# Side-chain swaps in a nanobody against an archaeal cofactor biosynthesis protein

The target is the dinitrogenase iron-molybdenum cofactor biosynthesis protein of a Candidatus Lokiarchaeota archaeon.

Target sequence: MRKIIAIPANGPDLSDTISEHFGHCNYYLGVQINEDQTFEKTFSIQNNGHTGCMEPVMNLINKSVTEVIVGGIGGRPYMGFIQLGIPLNQGIVGRTVRENVELFINGKLTPLKDASCGGDPTHTHN

Starting nanobody, numbered sequentially along the chain: QVQLQESGGGLVQAGGSLRLTCALSERISSFIFLGWFRQPPGKEREFVASLISIGDSLHYTDSVKGRFTISRDNAENTLYLQMNSLKTEDTAVYYCAALRLLRGSPSGRETYWGQGTQVTVSS

Backbone model:
């Protein structure tokens, strides 16, 4: 099955590192994973910082995103993805988008269980 | 074969109001997401408003907050967008969208789009 993975990133390219933050990242990158497990970037959305925390979640519907890889995510966008049935995967901060996609393809990323604002319980609810 | 049909667009002067309607060919309650998107001239389609049926969560893009209201009528299988205090910047083709979980589909989800209705706000 073809997958379209969204990844918050610090820059517009696969060689850029993933963001620590879903809502306050510089870019949202889209990567299509083909049935032969090759992949390519299919979109890059620059985050201008003028939107609420839920607008990025809703714009990913517009892009047919099937799963998301995050470095960290706040409670409201986390609950949005849960409500929409879009799986979240814990990415590895400090590594590139490309590296994180490769880890995802190889089954090396774990599903995200809770909102991950540094393990701070202030973001454990929506 | 889910079909969405928008209506209610047209030409209106700035400050005016329009109500967009999206008729769904299947039970509106079978969709977990209902929303409105718009495509301004020369720009990509962008989010406007949504209703996530679990928890009855409403969301709006900042530029329409306080002016637009999304709502639905379950008995009529209809989604609405009430647009008040229209601005020339609201000129766009407006699309309704609906998403449901679908066991057996490749992604487990399907999103359906309408054909769009033109809204033109003149100054």
């Amino acid at each position: 099955m073809r997958k379209i993975i969204a990844i918050p990133a610090n820059g517009p390219d696969l060689s850029d590192t993933i963001s620590e933050h879903f809502g306050h990242c510089n870019y949202y990158l889209g990567v299509q994973i083909n049935e032969d497990q090759t992949f390519e970037k299919t979109f890059s959305i620059q985050n201008n910082g003028h939107t609420g925390c839920m607008e990025p979640v809703m714009n990913l519907i517009n892009k047919s995103v099937t799963e998301v890889i995050v470095g960290g995510i706040g409670g409201r966008p986390y609950m949005g993805f849960i409500q929409l049935g879009i799986p979240l995967n814990q990415g590895i901060v400090g590594r590139t988008v490309r590296e994180n996609v490769e880890l995802f393809i190889n089954g090396k990323l774990t599903p995200l269980k809770d909102a991950s604002c540094g393990g701070d319980p202030t973001h454990t609810h929506n | 074969q889910v079909q969405l049909q928008e209506s209610g667009g047209g030409l209106v002067q700035a400050g005016g109001s329009l109500r967009l309607t999206c008729a769904l060919s299947e039970r509106i309650s079978s969709f977990i997401f209902l929303g409105w998107f718009r495509q301004p001239p020369g720009k990509e389609r962008e989010f406007v408003a949504s209703l996530i049926s679990i928890g009855d969560s409403l969301h709006y893009t900042d530029s329409v907050k306080g002016r637009f209201t999304i709502s639905r009528d379950n008995a009529e299988n209809t989604l609405y967008l009430q647009m008040n205090s229209l601005k020339t910047e609201d000129t766009a083709v407006y699309y309704c969208a609906a998403l449901r979980l679908l066991r057996g589909s490749p992604s487990g989800r399907e999103t359906y789009w309408g054909q769009g209705t033109q809204v033109t706000v003149s100054s």

Every structure and binding outcome here comes from computation rather than experiment.

## Step 1: S57G/L99E/R109L

The predicted outcome of S57G/L99E/R109L is a large loss against the starting design, our initial reference. Binder R109 originally hydrogen-bonds to the backbone of target G85, which leucine's side chain cannot do. Glutamate at 99 may also bring charge near the target's nonpolar I61 and L84. The variant has no reliable pose, so both explanations are inferences.

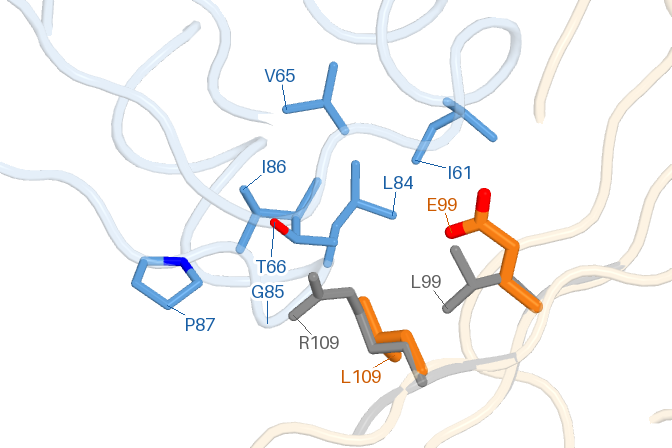
R109L and L99E laid onto the earlier pose near target I61, G85 and I86, with old side chains gray, new ones orange and target residues blue. Here and below, any dashes link polar atoms that lie close in one sampled model; the text goes by what most predictions agree on, which may be fewer bonds.

## Step 2: I52R/S57W/R109K

The computed effect of I52R/S57W/R109K on binding is a steep reduction, and the placement becomes uncertain. Binder I52 rests against target M58 and Q83, where a charged arginine may fit poorly. Tryptophan adds bulk at 57, while lysine keeps R109's charge but changes its hydrogen-bonding geometry. Any of these could contribute.

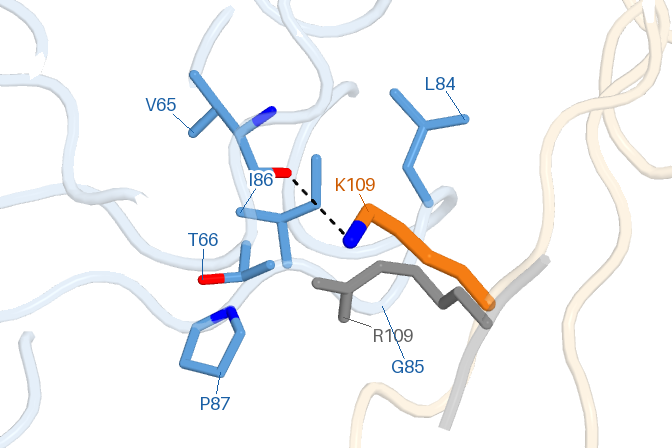
R109K near target V65, L84, G85 and I86.

## Step 3: S50P/I54L/H59F

Computed for S50P/I54L/H59F: much weaker binding, without a trustworthy pose. Binder S50 and H59 both touch target M58, and binder I54 makes a backbone hydrogen bond to target Q83. Proline may distort the backbone at 50, though its effect cannot be separated from the others.

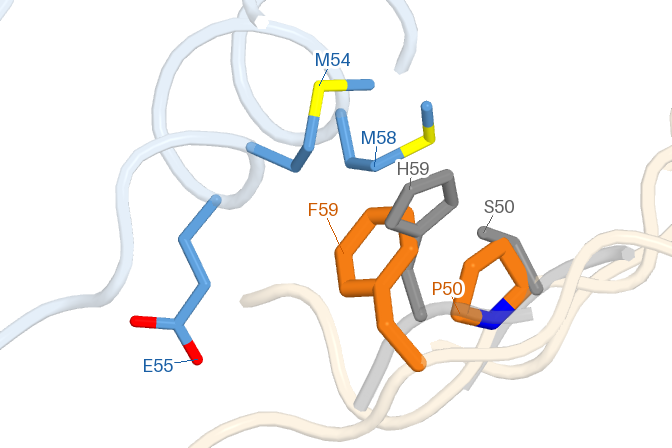
H59F and S50P near target M54, E55 and M58.

## Step 4: S50N/L99F/R109Q

The S50N/L99F/R109Q variant is predicted to bind far less tightly than the reference. Asparagine puts a larger polar group where binder S50 meets target M58, phenylalanine enlarges position 99, and glutamine lacks R109's charge and reach. The modelled complex is too uncertain to show which matters.

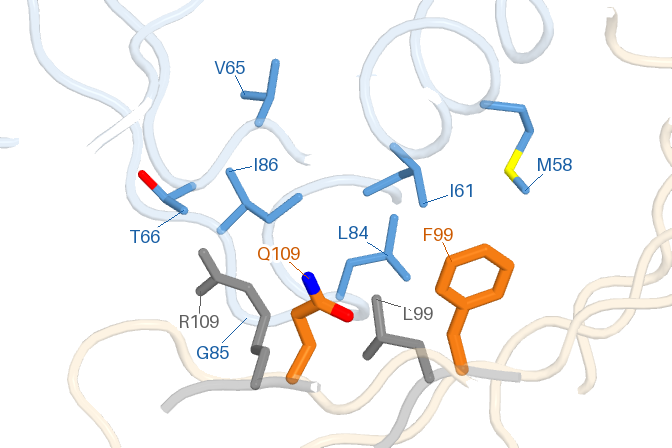
R109Q and L99F near target M58, I61, G85 and I86.

## Step 5: S107N/R109G/T111E

For S107N/R109G/T111E, the modelled outcome is a major loss, again with no dependable placement. Binder S107 and T111 only graze the target, whereas glycine removes the whole side chain with which R109 engages target G85 and I86. That makes R109G a plausible, unproven cause.

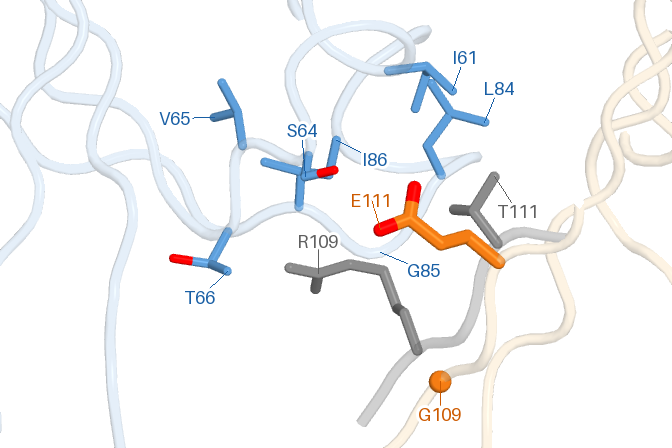
R109G and T111E laid onto the earlier pose near target I61, S64, G85 and I86.

## Step 6: F33I/P106A/R109T

The effect of F33I/P106A/R109T is a sharp reduction in predicted binding, leaving the pose unresolved. Binder F33 spans target M58, I61 and L84, a hydrophobic patch that isoleucine may cover less well. Alanine loosens the loop where binder P106 meets target M1, and threonine is much shorter than R109. The reference is still the starting design.

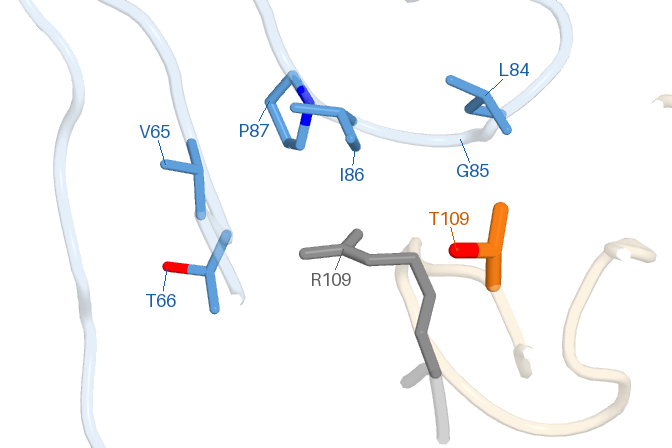
R109T near target V65, L84, G85 and I86.

## Step 7: D56G/L101R/T111E

Computed for D56G/L101R/T111E: tighter binding, so these swaps enter the reference. Binder T111 only brushes target I61, but the longer E111 hydrogen-bonds to target S64. R101 settles against target G85, and binder R45 gains a hydrogen bond to the backbone of target N62. Position 56 has no steady contact before or after.

The credit belongs to the set. Notice that T111E also appears in step 5: a swap's company can obscure what it offers.

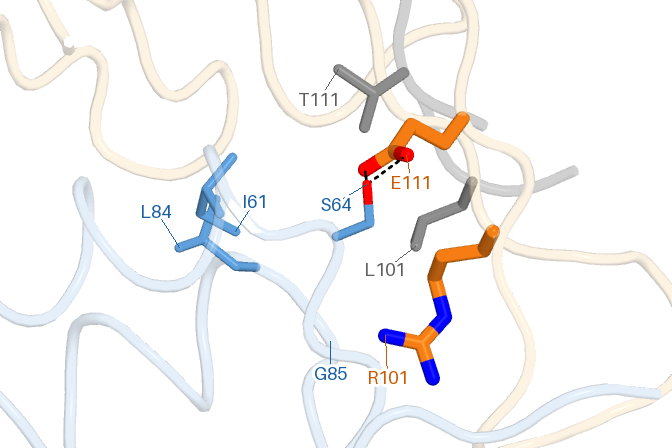
L101R and T111E near target I61, S64, L84 and G85.

## Step 8: S107G

The S107G variant is predicted to bind more tightly and becomes the reference. Binder S107 lies against target P87, whereas glycine only skims target T66, G85 and P87. Less contact can therefore accompany a better result. Glycine's small size and backbone freedom may help CDR3, the third binding loop, fit this surface.

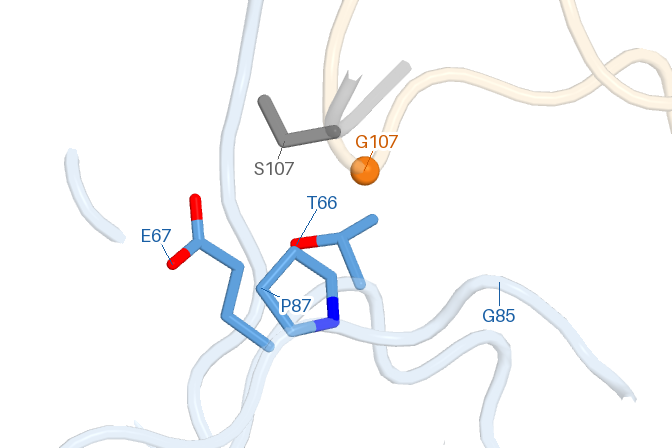
S107G near target T66, E67, G85 and P87.

## Step 9: I54P/G107S/E111T

The predicted outcome of I54P/G107S/E111T is a large loss. Binder P54 gains a backbone hydrogen bond to target Q83 and S107 returns to target P87, but T111 gives up the bond to target S64. Binder R45 loses its bond to the backbone of target N62, and binder S50 and L99 lose contact with target M58 and I61, respectively. Local gains apparently cannot offset the wider disruption.

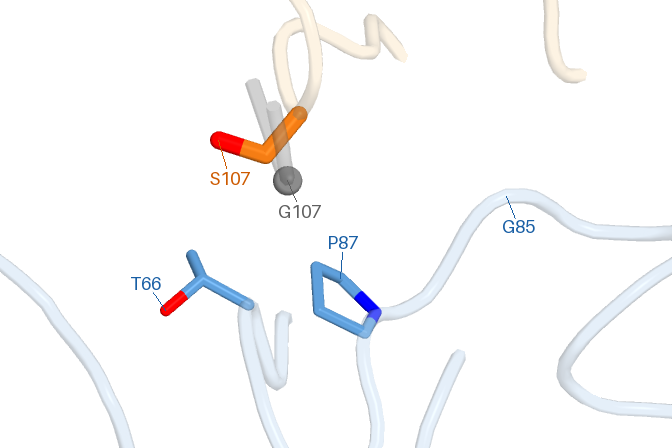
G107S near target T66, G85 and P87.

## Step 10: I52V

Judged against the reference, I52V greatly reduces computed binding. Binder I52 touches the target's hydrophobic M58 and L84, while valine meets Q83 instead. This swap stands alone, so the loss traces to a single carbon's difference. Isoleucine's extra reach probably completes the nonpolar packing.

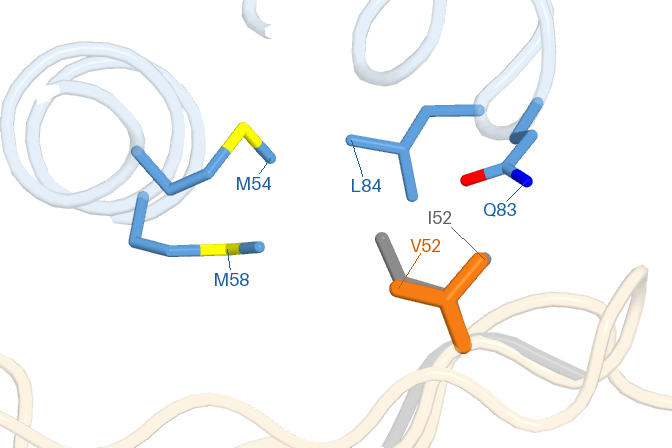
I52V near target M54, M58, Q83 and L84.

## Step 11: I28P/L99F

Computed for I28P/L99F: essentially unaltered binding, and the reference stays. Binder position 28 has no steady target contact in either form, and phenylalanine at 99 touches target I61 just as leucine does. The site appears to tolerate a ring, suggesting that L99F alone does not explain step 4.

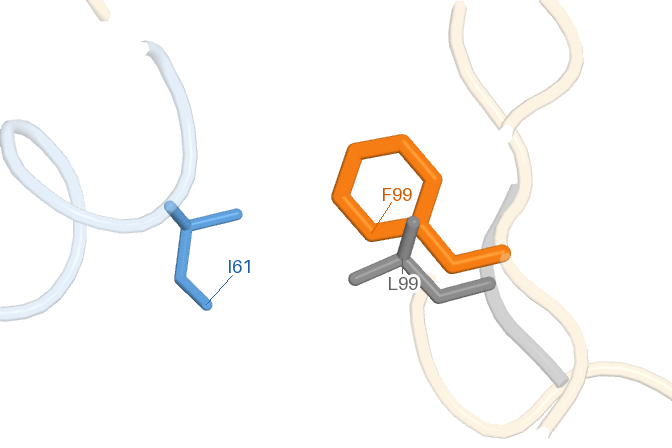
L99F beside target I61.

## Step 12: L99M/L102I

The L99M/L102I variant is modelled to bind more tightly, and both swaps carry forward. Binder M99 keeps the contact with target I61, while I102 loses leucine's faint touch on target M1. Elsewhere, binder G107 gains a backbone-to-backbone hydrogen bond with target G85, although binder S50 leaves target M58. Flexible methionine may let CDR3 settle differently, but neither swap is tested alone.

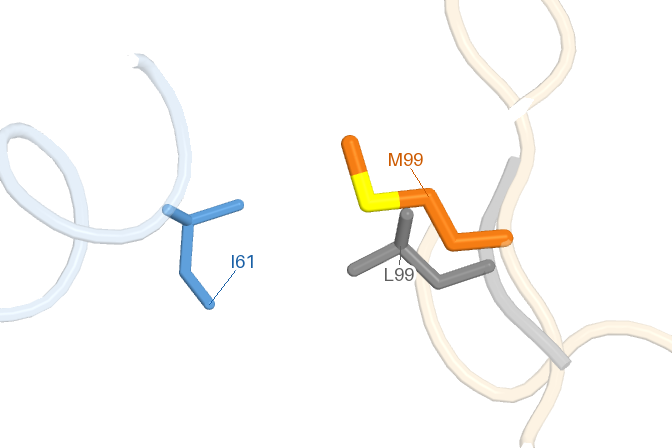
L99M beside target I61.

## Step 13: G107S

The outcome of G107S is a loss in predicted binding. Serine trades the backbone bond with target G85 for contact with target P87. Binder S50 and R101 gain contacts, but binder F33 loses target I61, I52 loses target L84, and E111 loses its bond to target S64. As in step 8, glycine is preferred, perhaps because a side chain here shifts the wider interface.

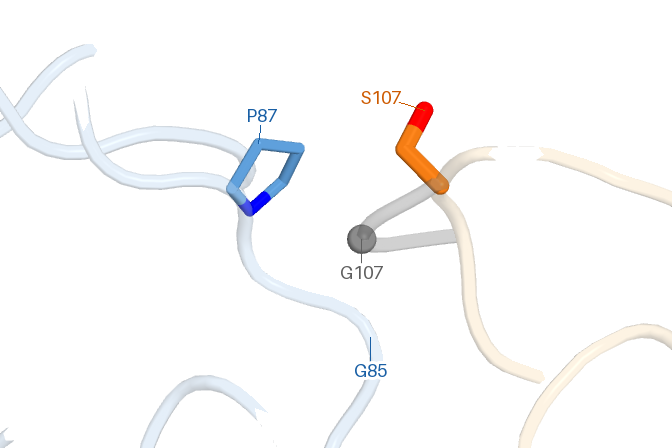
G107S near target G85 and P87, with the old binder laid onto the new pose.

## Step 14: H59R/R101I

The modelled effect of H59R/R101I on binding is a large reduction. Binder R59 still touches target M54 and M58 but brings positive charge near target R76. I101 keeps the contact with target G85, while binder F33 and I52 both lose target M58. Repulsion may unsettle the hydrophobic patch, though R101I could share responsibility.

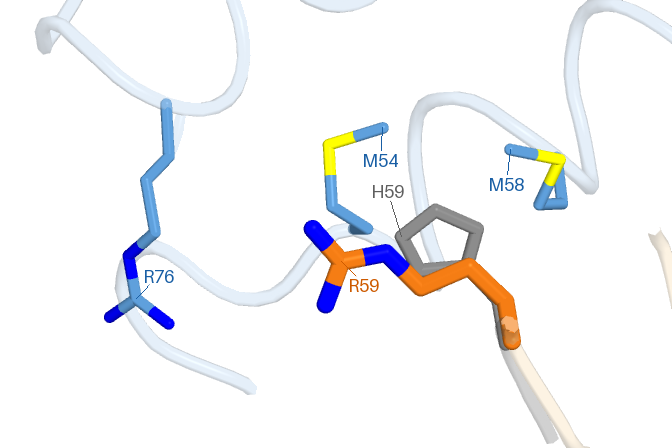
H59R near target M54, M58 and R76.

## Step 15: P106S/G107Y

Computed for P106S/G107Y: weaker binding. Binder position 106 remains marginal, while Y107 spreads across target M1, T66, E67 and P87, and the backbone bond to target G85 passes to binder G108. Despite other added contacts, binder F33 loses target I61 and I52 loses target L84. The resemblance to step 13 suggests that a side chain at 107 costs more central packing.

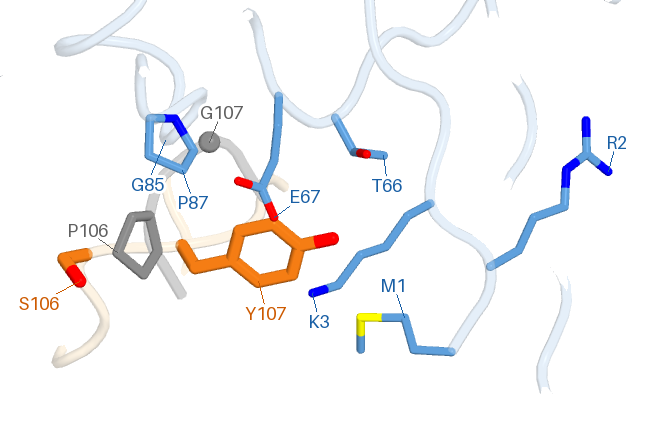
G107Y and P106S near target M1, T66, E67, G85 and P87, with the old binder laid onto the new pose.

## Step 16: I32G/I52L

The I32G/I52L variant is predicted to bind much less tightly than the reference. Binder I32 lies against target L84, whereas G32 only grazes target Q83. Leucine at 52 retains target M58 and L84. Lost hydrophobic cover at 32 is the more visible explanation, but leucine's different shape may matter too.

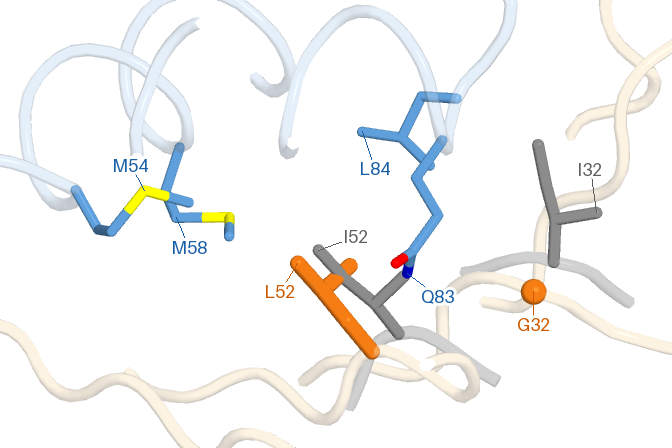
I52L and I32G near target M54, M58, Q83 and L84.

## What this target wants from a binder

The best design is the step 12 reference, carrying D56G/L99M/L101R/L102I/S107G/T111E. Its predicted binding is far better than the start's, and its interface is modelled with confidence.

Final sequence: QVQLQESGGGLVQAGGSLRLTCALSERISSFIFLGWFRQPPGKEREFVASLISIGGSLHYTDSVKGRFTISRDNAENTLYLQMNSLKTEDTAVYYCAAMRRIRGSPGGREEYWGQGTQVTVSS

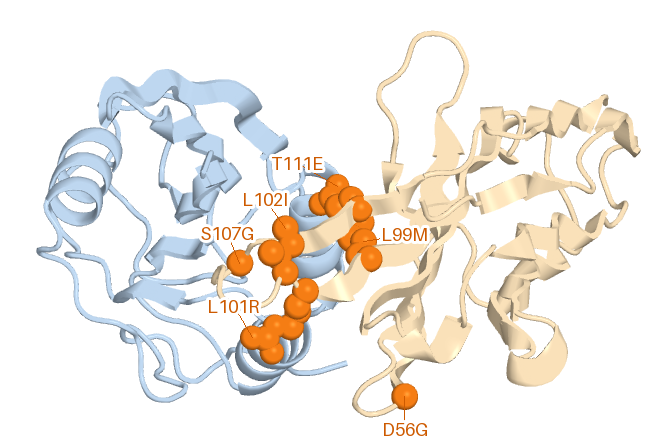
The whole final complex, target pale blue and binder pale orange, with side chains that differ from the start as orange spheres.

The predictions favor hydrophobic cover over target M54, M58, I61 and L84. Binder I32, F33, F47, I52, H59 and M99 supply it. The clearest evidence is for isoleucine over valine at 52, while 99 appears to accept several sizeable nonpolar side chains.

Around this patch, the favored design makes polar contacts. Binder E44 forms a salt bridge with target K63, R45 hydrogen-bonds to target N62 alongside F37, and T61 bonds to target E55; these framework positions are never varied. In CDR3, the predictions favor glycine at 107, bonded to the backbone of target G85, with R101 nearby and glutamate at 111 reaching target S64. Binder R109, which finally bonds to the backbone of target V65, seems worth keeping: every replacement fares badly, though always alongside other swaps.

The computed results argue against trimming the side chains at binder 32 or 52, adding one at 107, or placing positive charge at 59 near target R76. Above all, they disfavor new peripheral contacts that come at the expense of the hydrophobic center.